This page follows a nanobody (VHH) modelled against the large ribosomal subunit protein mL53 from Octopus, a component of the mitochondrial ribosome. Every complex here is a computed model, and every verdict on binding is read from such models, not from an experiment.

Target, mL53: MAVTPVHITKQVIKRLSKVNLRPVKRIAFTFNPFVGDVISLRECLFHLNSRKILGTNPKVTMKVDVKSNLCDPVMEVNYNDDTTTLYKTKNLTSLEIIDNFLQNLDSKAVVEESPILTKKSKKRH

Starting nanobody: QVQLQESGGGLVAAGGSLRLSCAASGNSVSTLDVGWYRQAPGKERELVASIFSEGIIGYADSVKGRFTISRDNAKNTVYLAMASLKPEDTAVYYCAANLGFNPYSGPRYRGGRVYWGQGTQVTVSS

Predicted structure:
Amino acid sequence: MAVTPVHITKQVIKRLSKVNLRPVKRIAFTFNPFVGDVISLRECLFHLNSRKILGTNPKVTMKVDVKSNLCDPVMEVNYNDDTTTLYKTKNLTSLEIIDNFLQNLDSKAVVEESPILTKKSKKRH
Amino acid sequence: QVQLQESGGGLVAAGGSLRLSCAASGNSVSTLDVGWYRQAPGKERELVASIFSEGIIGYADSVKGRFTISRDNAKNTVYLAMASLKPEDTAVYYCAANLGFNPYSGPRYRGGRVYWGQGTQVTVSS
């Protein structure tokens, strides 16, 4: 079964359907837009930069740095816990990048305290 | 096929502002990735700003916060508003374009065809 651009797009949309960016501080994309090895990065940027997904965290920043030279395209995610994940996207599909990103988000999810304690919430692992 | 014409360059004092225009023909500017490059004497061309066909905008670090790229689809024109100009911004500014990214419909042109304008001179005096 061949994987086409429409098929990849549908799979990325499906993966991102329940995404919550609350653990994310910043997502930065660094690339030369006029060379050929940026397709998977552009796919991630396109889908993550939607109003719906960005609306899950009004504080998140999305940064796009363009480069003139031959550089490896990079998607960098800075999390609120001060950890950073860097994706060298040249040889990864957008699905591979998004699957790893979602796994990291799940590991960093914050669980609020029980509703019975209505005055205060407390983060959990 | 795609033709690009820059305008709006000139001489300006440091701290001043200019707005460059890149008028496109042959394709709607909304189907293009468009970038502004500059080339100072003795230096390589450098990309300073891009507006992608889907509307996403990127900047080089050297101009971030001072330059603003925008697009007017009705006039088929991309603009570069330059503020707080410095002598080091002195260069010939070129508009460049290629066919835009479309994740829904098909293959993206892989890097082979970048269309260039003829350039417009910007000189920032101290």
């Amino acid at each position: 079964m061949a994987v086409t651009p429409v098929h990849i797009t549908k799979q990325v949309i499906k993966r991102l359907s329940k995404v919550n960016l609350r653990p994310v501080k910043r997502i930065a994309f660094t690339f030369n837009p006029f060379v050929g090895d940026v397709i998977s990065l552009r796919e991630c940027l396109f889908h993550l930069n939607s109003r719906k997904i960005l609306g899950t965290n009004p504080k998140v920043t999305m940064k796009v740095d363009v480069k003139s030279n031959l550089c490896d395209p990079v998607m960098e995610v800075n999390y609120n816990d001060d950890t950073t994940t860097l994706y060298k996207t040249k040889n990864l599909t957008s699905l591979e990048i998004i699957d790893n990103f979602l796994q990291n988000l799940d590991s960093k999810a914050v669980v609020e305290e029980s509703p019975i304690l209505t005055k205060k919430s407390k983060k959990r692992h | 096929q795609v033709q690009l014409q820059e305008s709006g360059g000139g001489l300006v004092a440091a701290g001043g502002s200019l707005r460059l225009s890149c008028a496109a023909s042959g394709n709607s500017v909304s189907t293009l990735d468009v970038g502004w490059y500059r080339q100072a004497p003795g230096k390589e061309r450098e990309l300073v700003a891009s507006i992608f066909s889907e509307g996403i905008i990127g900047y080089a670090d050297s101009v971030k916060g001072r330059f603003t790229i925008s697009r007017d689809n009705a006039k088929n024109t991309v603009y570069l508003a330059m503020a707080s100009l410095k002598p080091e911004d002195t260069a010939v500014y070129y508009c460049a374009a290629n066919l835009g990214f479309n994740p829904y419909s098909g293959p993206r042109y892989r890097g082979g065809r970048v269309y260039w304008g003829q350039g417009t001179q910007v000189t920032v005096s101290s």

Residues are numbered sequentially along each chain, so the nanobody numbers are not those of a standard antibody scheme.

The starting design sits over three neighbouring parts of the target: a loop around Phe34, a strand running from Met62 to Lys67, and helix residues between Ile39 and Asn49. In the binder's CDR1, Asp33 forms a salt bridge with target Arg42. In CDR2, Glu54 pairs with the same arginine, Phe52 packs against Phe31, Pro33 and Arg42, and Ile56 rests on Leu45 and Asn49. The backbone of Tyr59 hydrogen-bonds to the backbone of the target strand at Val64 and Val66. CDR3 covers the helix side with Phe101, Pro103 and Tyr104, while framework residues Tyr37 and Leu47 lie against the Phe34 loop.

Each design below starts from the parent sequence, meaning the best one so far.

## Design 1: N98D

Asn98 is in CDR3 and packs on target Phe34. The change swaps its neutral amide for a negatively charged carboxylate of similar size.

Judged against the parent sequence, N98D is predicted to confer improved binding to the target. Asp98 still packs on Phe34 and no other contact changes, so the contacts do not explain the gain. N98D is carried forward.

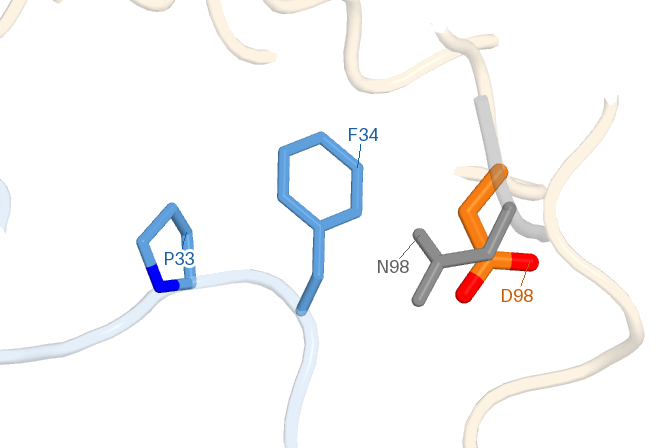
N98D in close-up, with the old side chain gray, the new one orange, and target residues Pro33 and Phe34 blue. Throughout, dashed lines are the polar contacts of just the one model drawn; only those that persist from model to model count as bonds in the text.

## Design 2: Y59R/A96Y/Y104F/G106N

Tyr59 holds the target strand through its backbone. In CDR3, Ala96 just reaches Phe34, Tyr104 packs on Thr9, Ile13 and Phe46, and Gly106 grazes Pro5.

Carrying Y59R/A96Y/Y104F/G106N, the modelled complex appears less stable than the parent sequence. Arg59 keeps both backbone hydrogen bonds and Tyr96 now packs on Phe34, but Phe104 no longer packs on Phe46 and Asn106 has no lasting contact. The lost Phe46 packing may contribute, though the four changes cannot be separated. The parent sequence stays as it was.

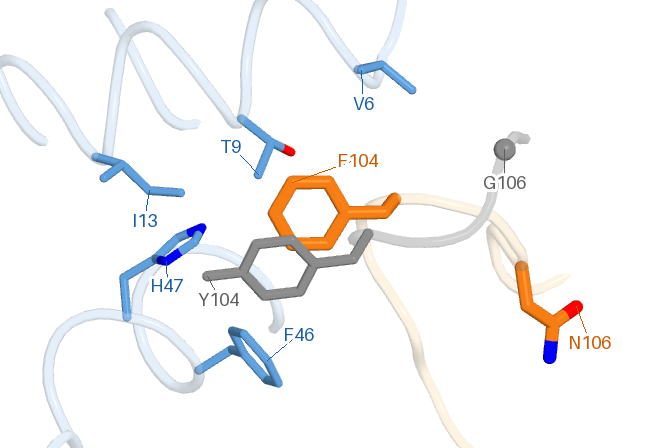
Y104F and G106N near target residues Thr9, Ile13 and Phe46.

## Design 3: T31L/E54D/N102G/G112N

Glu54 makes a salt bridge with Arg42 and packs on Phe46. Thr31 in CDR1, and Asn102 and Gly112 in CDR3, have no lasting contact with the target.

With T31L/E54D/N102G/G112N applied, predicted binding is presumably much reduced. The model does not settle on a trustworthy placement, so no new contacts can be read. Aspartate keeps the charge of Glu54 but is shorter, which may weaken its hold on Arg42; the other three changes could matter just as much. None is kept.

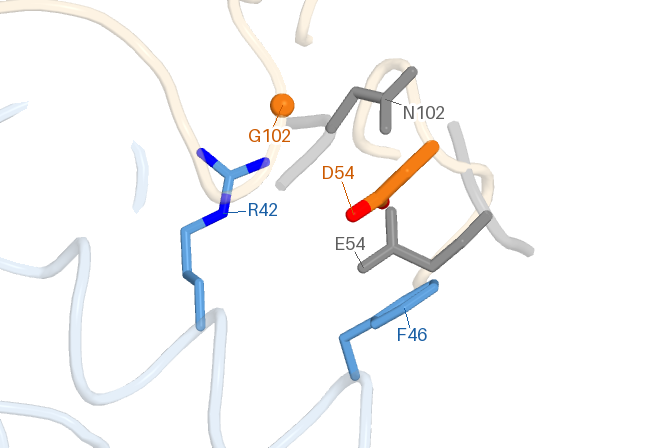
E54D and N102G beside target residues Arg42 and Phe46.

## Design 4: I57P/F101Y/P107Y/Y109P

Phe101 packs on Arg42 and Glu43 of the target helix. The others sit at the margins: Ile57 touches Val64 lightly, Pro107 touches Pro5, and Tyr109 touches Pro33 and Ile39.

Judged against the parent sequence, I57P/F101Y/P107Y/Y109P is predicted to confer improved binding to the target. Tyr101 now packs on Ile39, Arg42, Glu43 and Phe46, and the unchanged Phe52 adds Val64. Pro57 and Pro109 still make only light contacts, and Tyr107 makes none that lasts. The wider reach of Tyr101 is a plausible reason, but the changes came together. All four join N98D in the parent sequence.

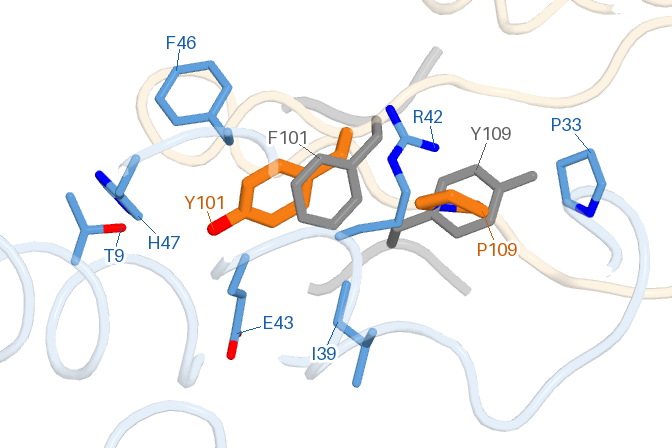
F101Y and Y109P against target residues Ile39, Arg42, Glu43 and Phe46.

## Design 5: L99P/N102H

Leu99 and Asn102 are both in CDR3, and neither has a lasting contact with the target.

Carrying L99P/N102H, the modelled complex appears less stable than the parent sequence. Pro99 and His102 make no lasting contacts either. The losses are at their neighbours: Tyr101 no longer packs on Glu43 and Phe46, and Tyr104 lets go of Thr9. Proline is rigid, so L99P may reshape the loop, although N102H could also be involved. Both are dropped.

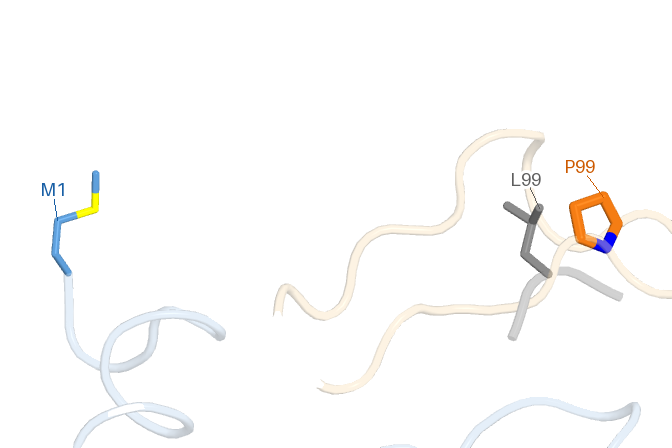
L99P in close-up, with target residue Met1 the only one nearby.

## Design 6: F52D/L99F

Phe52 in CDR2 packs on Phe31, Pro33, Arg42 and Val64. Leu99 has no lasting contact.

With F52D/L99F applied, predicted binding is presumably much reduced. The binder settles in a different pose, where neither Asp52 nor Phe99 keeps a contact with the target. A small charged side chain is a poor substitute for an aromatic ring among largely hydrophobic residues, which probably hurts, but L99F is not ruled out. The parent sequence is unchanged.

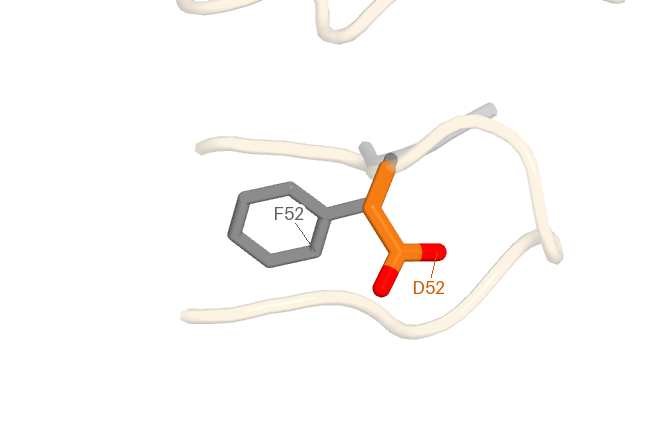
F52D, with the old binder laid onto the new pose; no target residue is close enough to be drawn.

## Design 7: Y59F

Tyr59 pairs with Val64 and Val66 through its backbone. The change removes only the side chain's hydroxyl group.

Judged against the parent sequence, Y59F is predicted to confer no real change in binding to the target. Phe59 makes the same two backbone hydrogen bonds. The hydroxyl therefore seems to add little here. Tyr59 stays in the parent sequence.

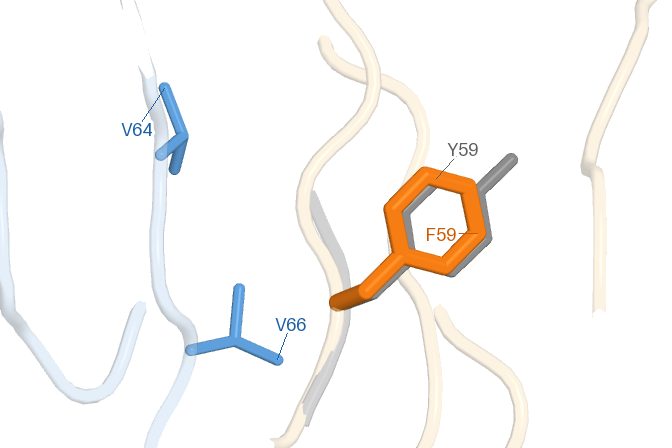
Y59F beside target residues Val64 and Val66.

## Design 8: D33S/Y101T

Asp33 packs on Phe34 and forms a salt bridge with Arg42. Tyr101 packs on Ile39, Arg42, Glu43 and Phe46.

Carrying D33S/Y101T, the modelled complex appears far less stable than the parent sequence. No dependable pose emerges, so the new contacts remain unknown. Serine cannot supply the charge that pairs with Arg42, and threonine lacks the ring of Tyr101; either loss, or both, could be responsible. Neither change is kept.

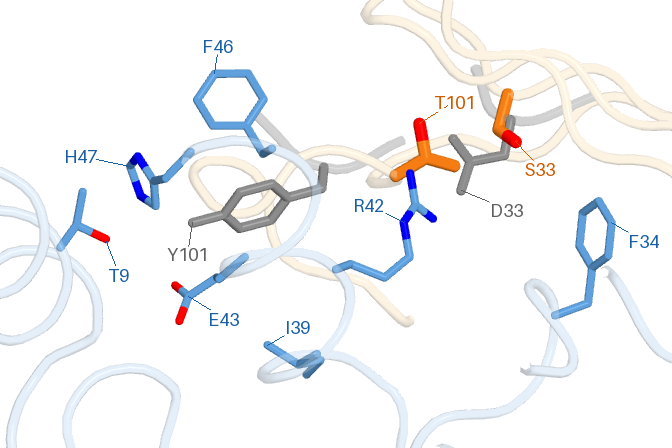
D33S and Y101T near target residues Phe34, Ile39, Arg42 and Phe46.

## Design 9: F52R/Y59T/Y101K/G111P

Two aromatic anchors change here, Phe52 and Tyr101, along with Tyr59 at the strand and Gly111, which skims Phe34, Val35 and Gly36.

With F52R/Y59T/Y101K/G111P applied, predicted binding is presumably much reduced. The placement is too uncertain for contacts to be assigned. Arg52 and Lys101 would both bring positive charge towards target Arg42, a likely source of repulsion, though the four effects cannot be untangled. The parent sequence stands.

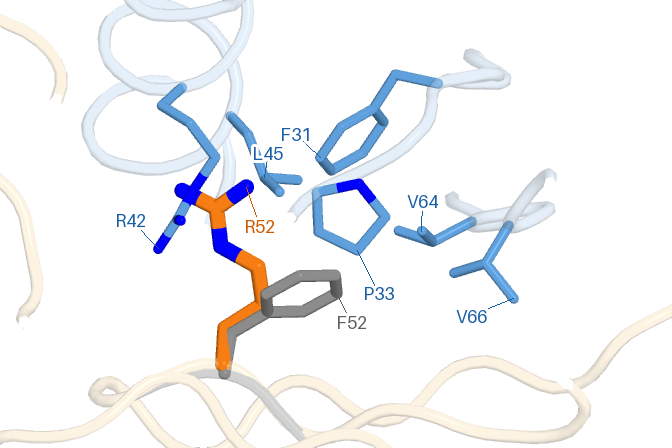
F52R, laid onto the earlier design's pose, near target residues Phe31, Pro33, Arg42 and Val64.

## Design 10: I56F/Y101N

Ile56 in CDR2 packs on Leu45 and Asn49. Tyr101 covers Ile39, Arg42, Glu43 and Phe46.

Judged against the parent sequence, I56F/Y101N is predicted to confer greatly diminished binding to the target. Phe56 gains Phe46 while keeping Leu45 and Asn49, but Asn101 is left with only a backbone hydrogen bond to Arg42. Tyr107 picks up Pro5 and Ile39, while Arg108 loses Ile39 and Val114 loses Phe34. Losing the ring at 101 probably costs more than the larger residue at 56 returns. Both changes are set aside.

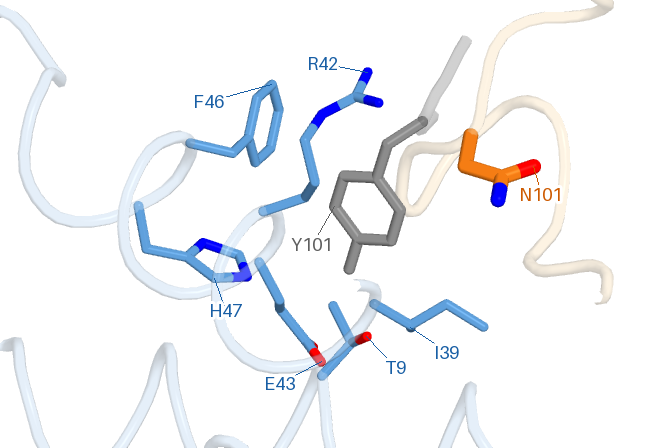
Y101N against target residues Ile39, Arg42, Glu43 and Phe46.

## Design 11: F52R/P57V

Phe52 packs on Phe31, Pro33, Arg42 and Val64, while Pro57 only brushes Val64.

Carrying F52R/P57V, the modelled complex appears far less stable than the parent sequence. Again there is no pose firm enough to read contacts from. Arginine replaces a hydrophobic ring with positive charge near Arg42, the likelier problem, though P57V is not tested alone. The parent sequence keeps Phe52 and Pro57.

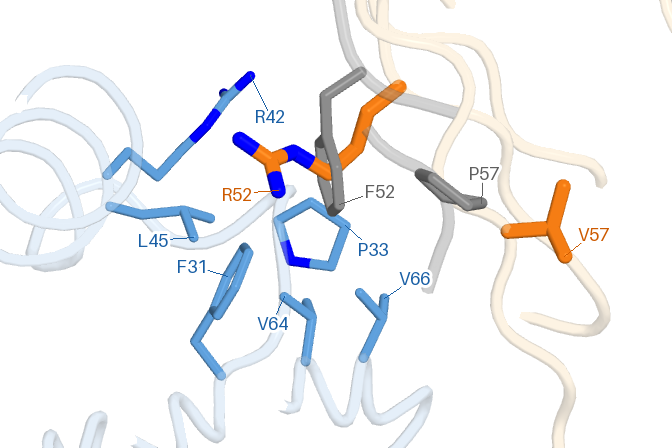
F52R and P57V around target residues Phe31, Arg42, Leu45 and Val64.

## Design 12: G58N/D98Q/P103I/R108S

Gly58 lightly touches Val64 and Val66, Asp98 packs on Phe34, Pro103 packs on Thr9 and Phe46, and Arg108 packs on Ile39.

With G58N/D98Q/P103I/R108S applied, predicted binding is presumably much reduced. Yet Asn58 packs on Phe31, Val64 and Val66, and the Gln98 side chain hydrogen-bonds to the backbone of target Pro33. Ile103 trades Thr9 for Glu43, Ser108 barely reaches Ile39, and Tyr59 loses its bond to Val64. With gains and losses this mixed, the contacts do not account for so large a drop. Nothing is carried forward.

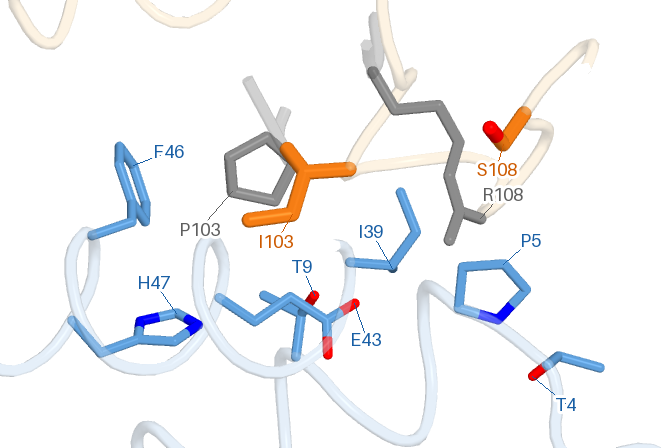
P103I and R108S near target residues Thr9, Ile39, Glu43 and Phe46.

## Design 13: I56L/Y107L

Ile56 packs on Leu45 and Asn49. Tyr107 has no lasting contact.

Judged against the parent sequence, I56L/Y107L is predicted to confer improved binding to the target. Leu56 adds Val64 to its contacts, while Leu107 still makes none that lasts. Nearby, Phe52 gains Leu45 and Ser53 hydrogen-bonds to Arg42; Tyr104 trades Thr9 for Ile13. The extra hydrophobic contact of Leu56 may help, but Y107L has not been separated from it. Both changes enter the parent sequence.

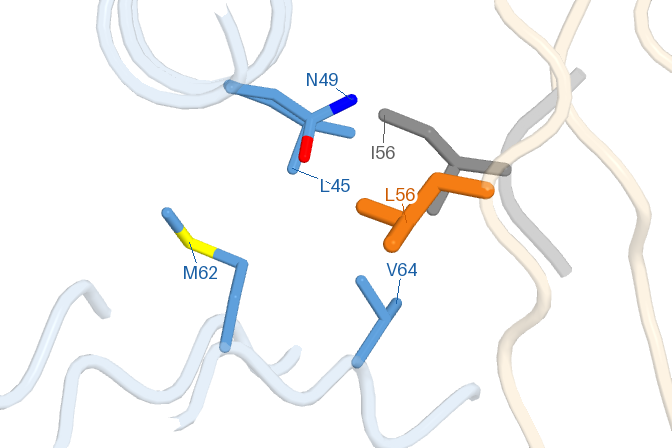
I56L against target residues Leu45, Asn49 and Val64.

## Design 14: D33F/A96S

Asp33 forms its salt bridge with Arg42, and Ala96 lightly touches Phe34.

Carrying D33F/A96S, the modelled complex appears far less stable than the parent sequence. Phe33 packs on Pro33, Phe34 and Arg42 of the target, and Tyr101 gains His47, but Ser53 and Glu54 both lose their bonds to Arg42. More packing evidently does not make up for the missing negative charge, if D33F is the main cause. The parent sequence retains Asp33 and Ala96.

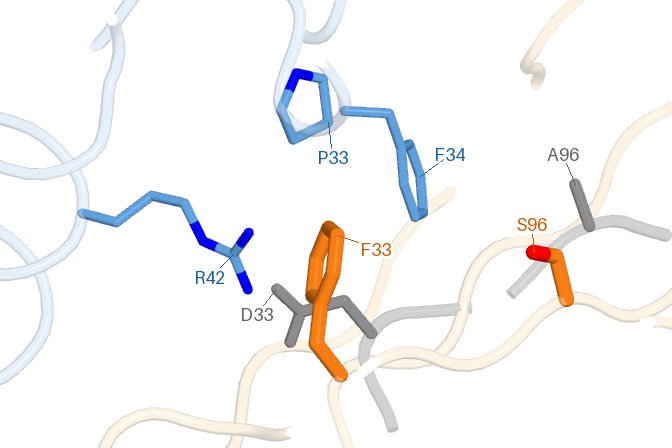
D33F and A96S beside target residues Pro33, Phe34 and Arg42.

## Design 15: G35S/G112Y

Gly35 in CDR1 lightly touches Phe34. Gly112 in CDR3 now forms a backbone-to-backbone hydrogen bond with that same residue.

With G35S/G112Y applied, predicted binding is presumably reduced. Ser35 has no lasting contact, and Tyr112 only grazes Phe34 without the backbone bond. Leu47 also loses Phe34, and Ser53 loses Arg42. Side chains bulkier than glycine may crowd this spot, but the two changes are not separable. Both glycines stay.

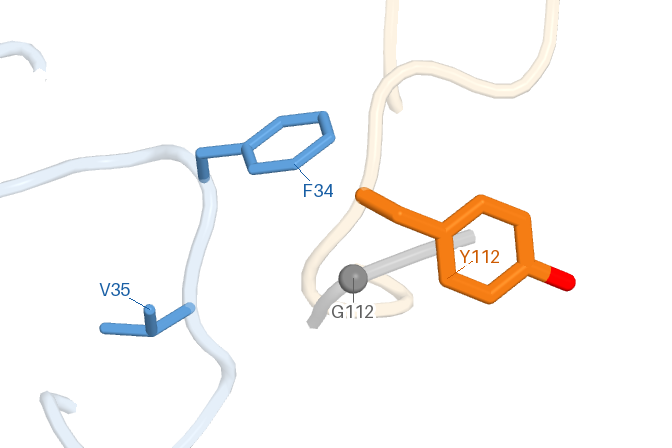
G112Y near target residues Phe34 and Val35.

## Design 16: D33A/Y101A/P109E/G111Q

Asp33 pairs with Arg42, Tyr101 spans Ile39 to Phe46, Pro109 packs on Ile39, and Gly111 skims the loop from Phe34 to Gly36.

Judged against the parent sequence, D33A/Y101A/P109E/G111Q is predicted to confer greatly diminished binding to the target. Ala33 and Ala101 keep only faint contacts, while Glu109 and Gln111 have none that last. Ser53 and Glu54 lose Arg42, and Gly112 loses its backbone bond. Removing both a charge and a ring from the Arg42 area fits the drop, without excluding the other two changes. All four are rejected.

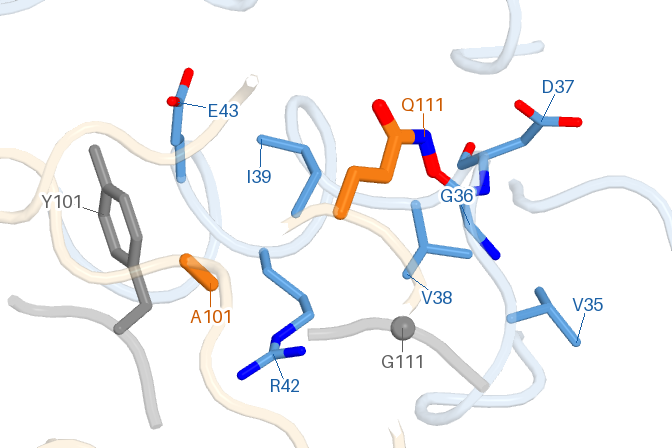
Y101A and G111Q near target residues Gly36, Ile39, Arg42 and Glu43.

## Design 17: D98A/R108K

Asp98 packs on Phe34. Arg108 packs on Ile39 and forms a salt bridge with target Glu43.

Carrying D98A/R108K, the modelled complex appears less stable than the parent sequence. Ala98 still packs on Phe34, but Lys108 merely touches Pro5, and Gly112 loses its backbone bond to Phe34. Lysine keeps the positive charge yet not the salt bridge, a probable part of the loss; D98A may add to it. Neither change is kept.

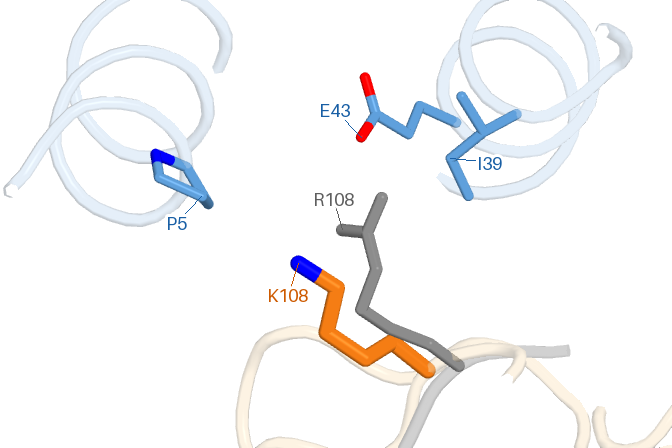
R108K beside target residues Pro5, Ile39 and Glu43.

## The final design

The best design overall is the parent sequence left by I56L/Y107L. It carries N98D, I57P, F101Y, P107Y then L107, Y109P and I56L, and its predicted binding is far better than that of the starting nanobody.

Final nanobody: QVQLQESGGGLVAAGGSLRLSCAASGNSVSTLDVGWYRQAPGKERELVASIFSEGLPGYADSVKGRFTISRDNAKNTVYLAMASLKPEDTAVYYCAADLGYNPYSGLRPRGGRVYWGQGTQVTVSS

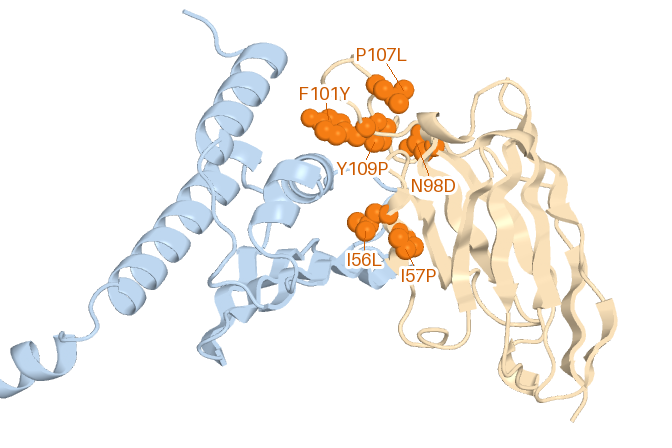
The whole final complex, target pale blue and binder pale orange, with side chains that differ from the start as orange spheres.

## What this target wants from a binder

The predictions favor negative charge facing target Arg42. Asp33 and Glu54 supply it, and every set that replaces Asp33, whether with serine, alanine or phenylalanine, does much worse. Shortening Glu54 to aspartate also appears in a failing set, though never alone.

They favor aromatic rings at two positions. Phe52 sits among Phe31, Pro33, Arg42, Leu45 and Val64, and sets placing aspartate or arginine there fall far behind. Tyr101 covers the helix from Ile39 to Phe46; threonine, lysine, asparagine and alanine all appear in much weaker sets. At 56, leucine comes with a gain and phenylalanine with a loss, each alongside another change, so a mid-sized hydrophobic residue is the tentative choice.

Position 59 works through its backbone on the target strand, and phenylalanine serves as well as tyrosine. At 98, aspartate beats asparagine in a direct comparison, for reasons the contacts do not show. Arginine at 108 is favored for its reach to Glu43, and glycine at 112 for its backbone bond to Phe34, both with less certainty.

What to avoid, on these predictions, is positive charge near Arg42, small or polar replacements for the aromatic anchors, and bulk at the glycines facing Phe34. Added contacts alone are no guarantee: several weaker designs gain some while losing the charge or the ring that holds the helix.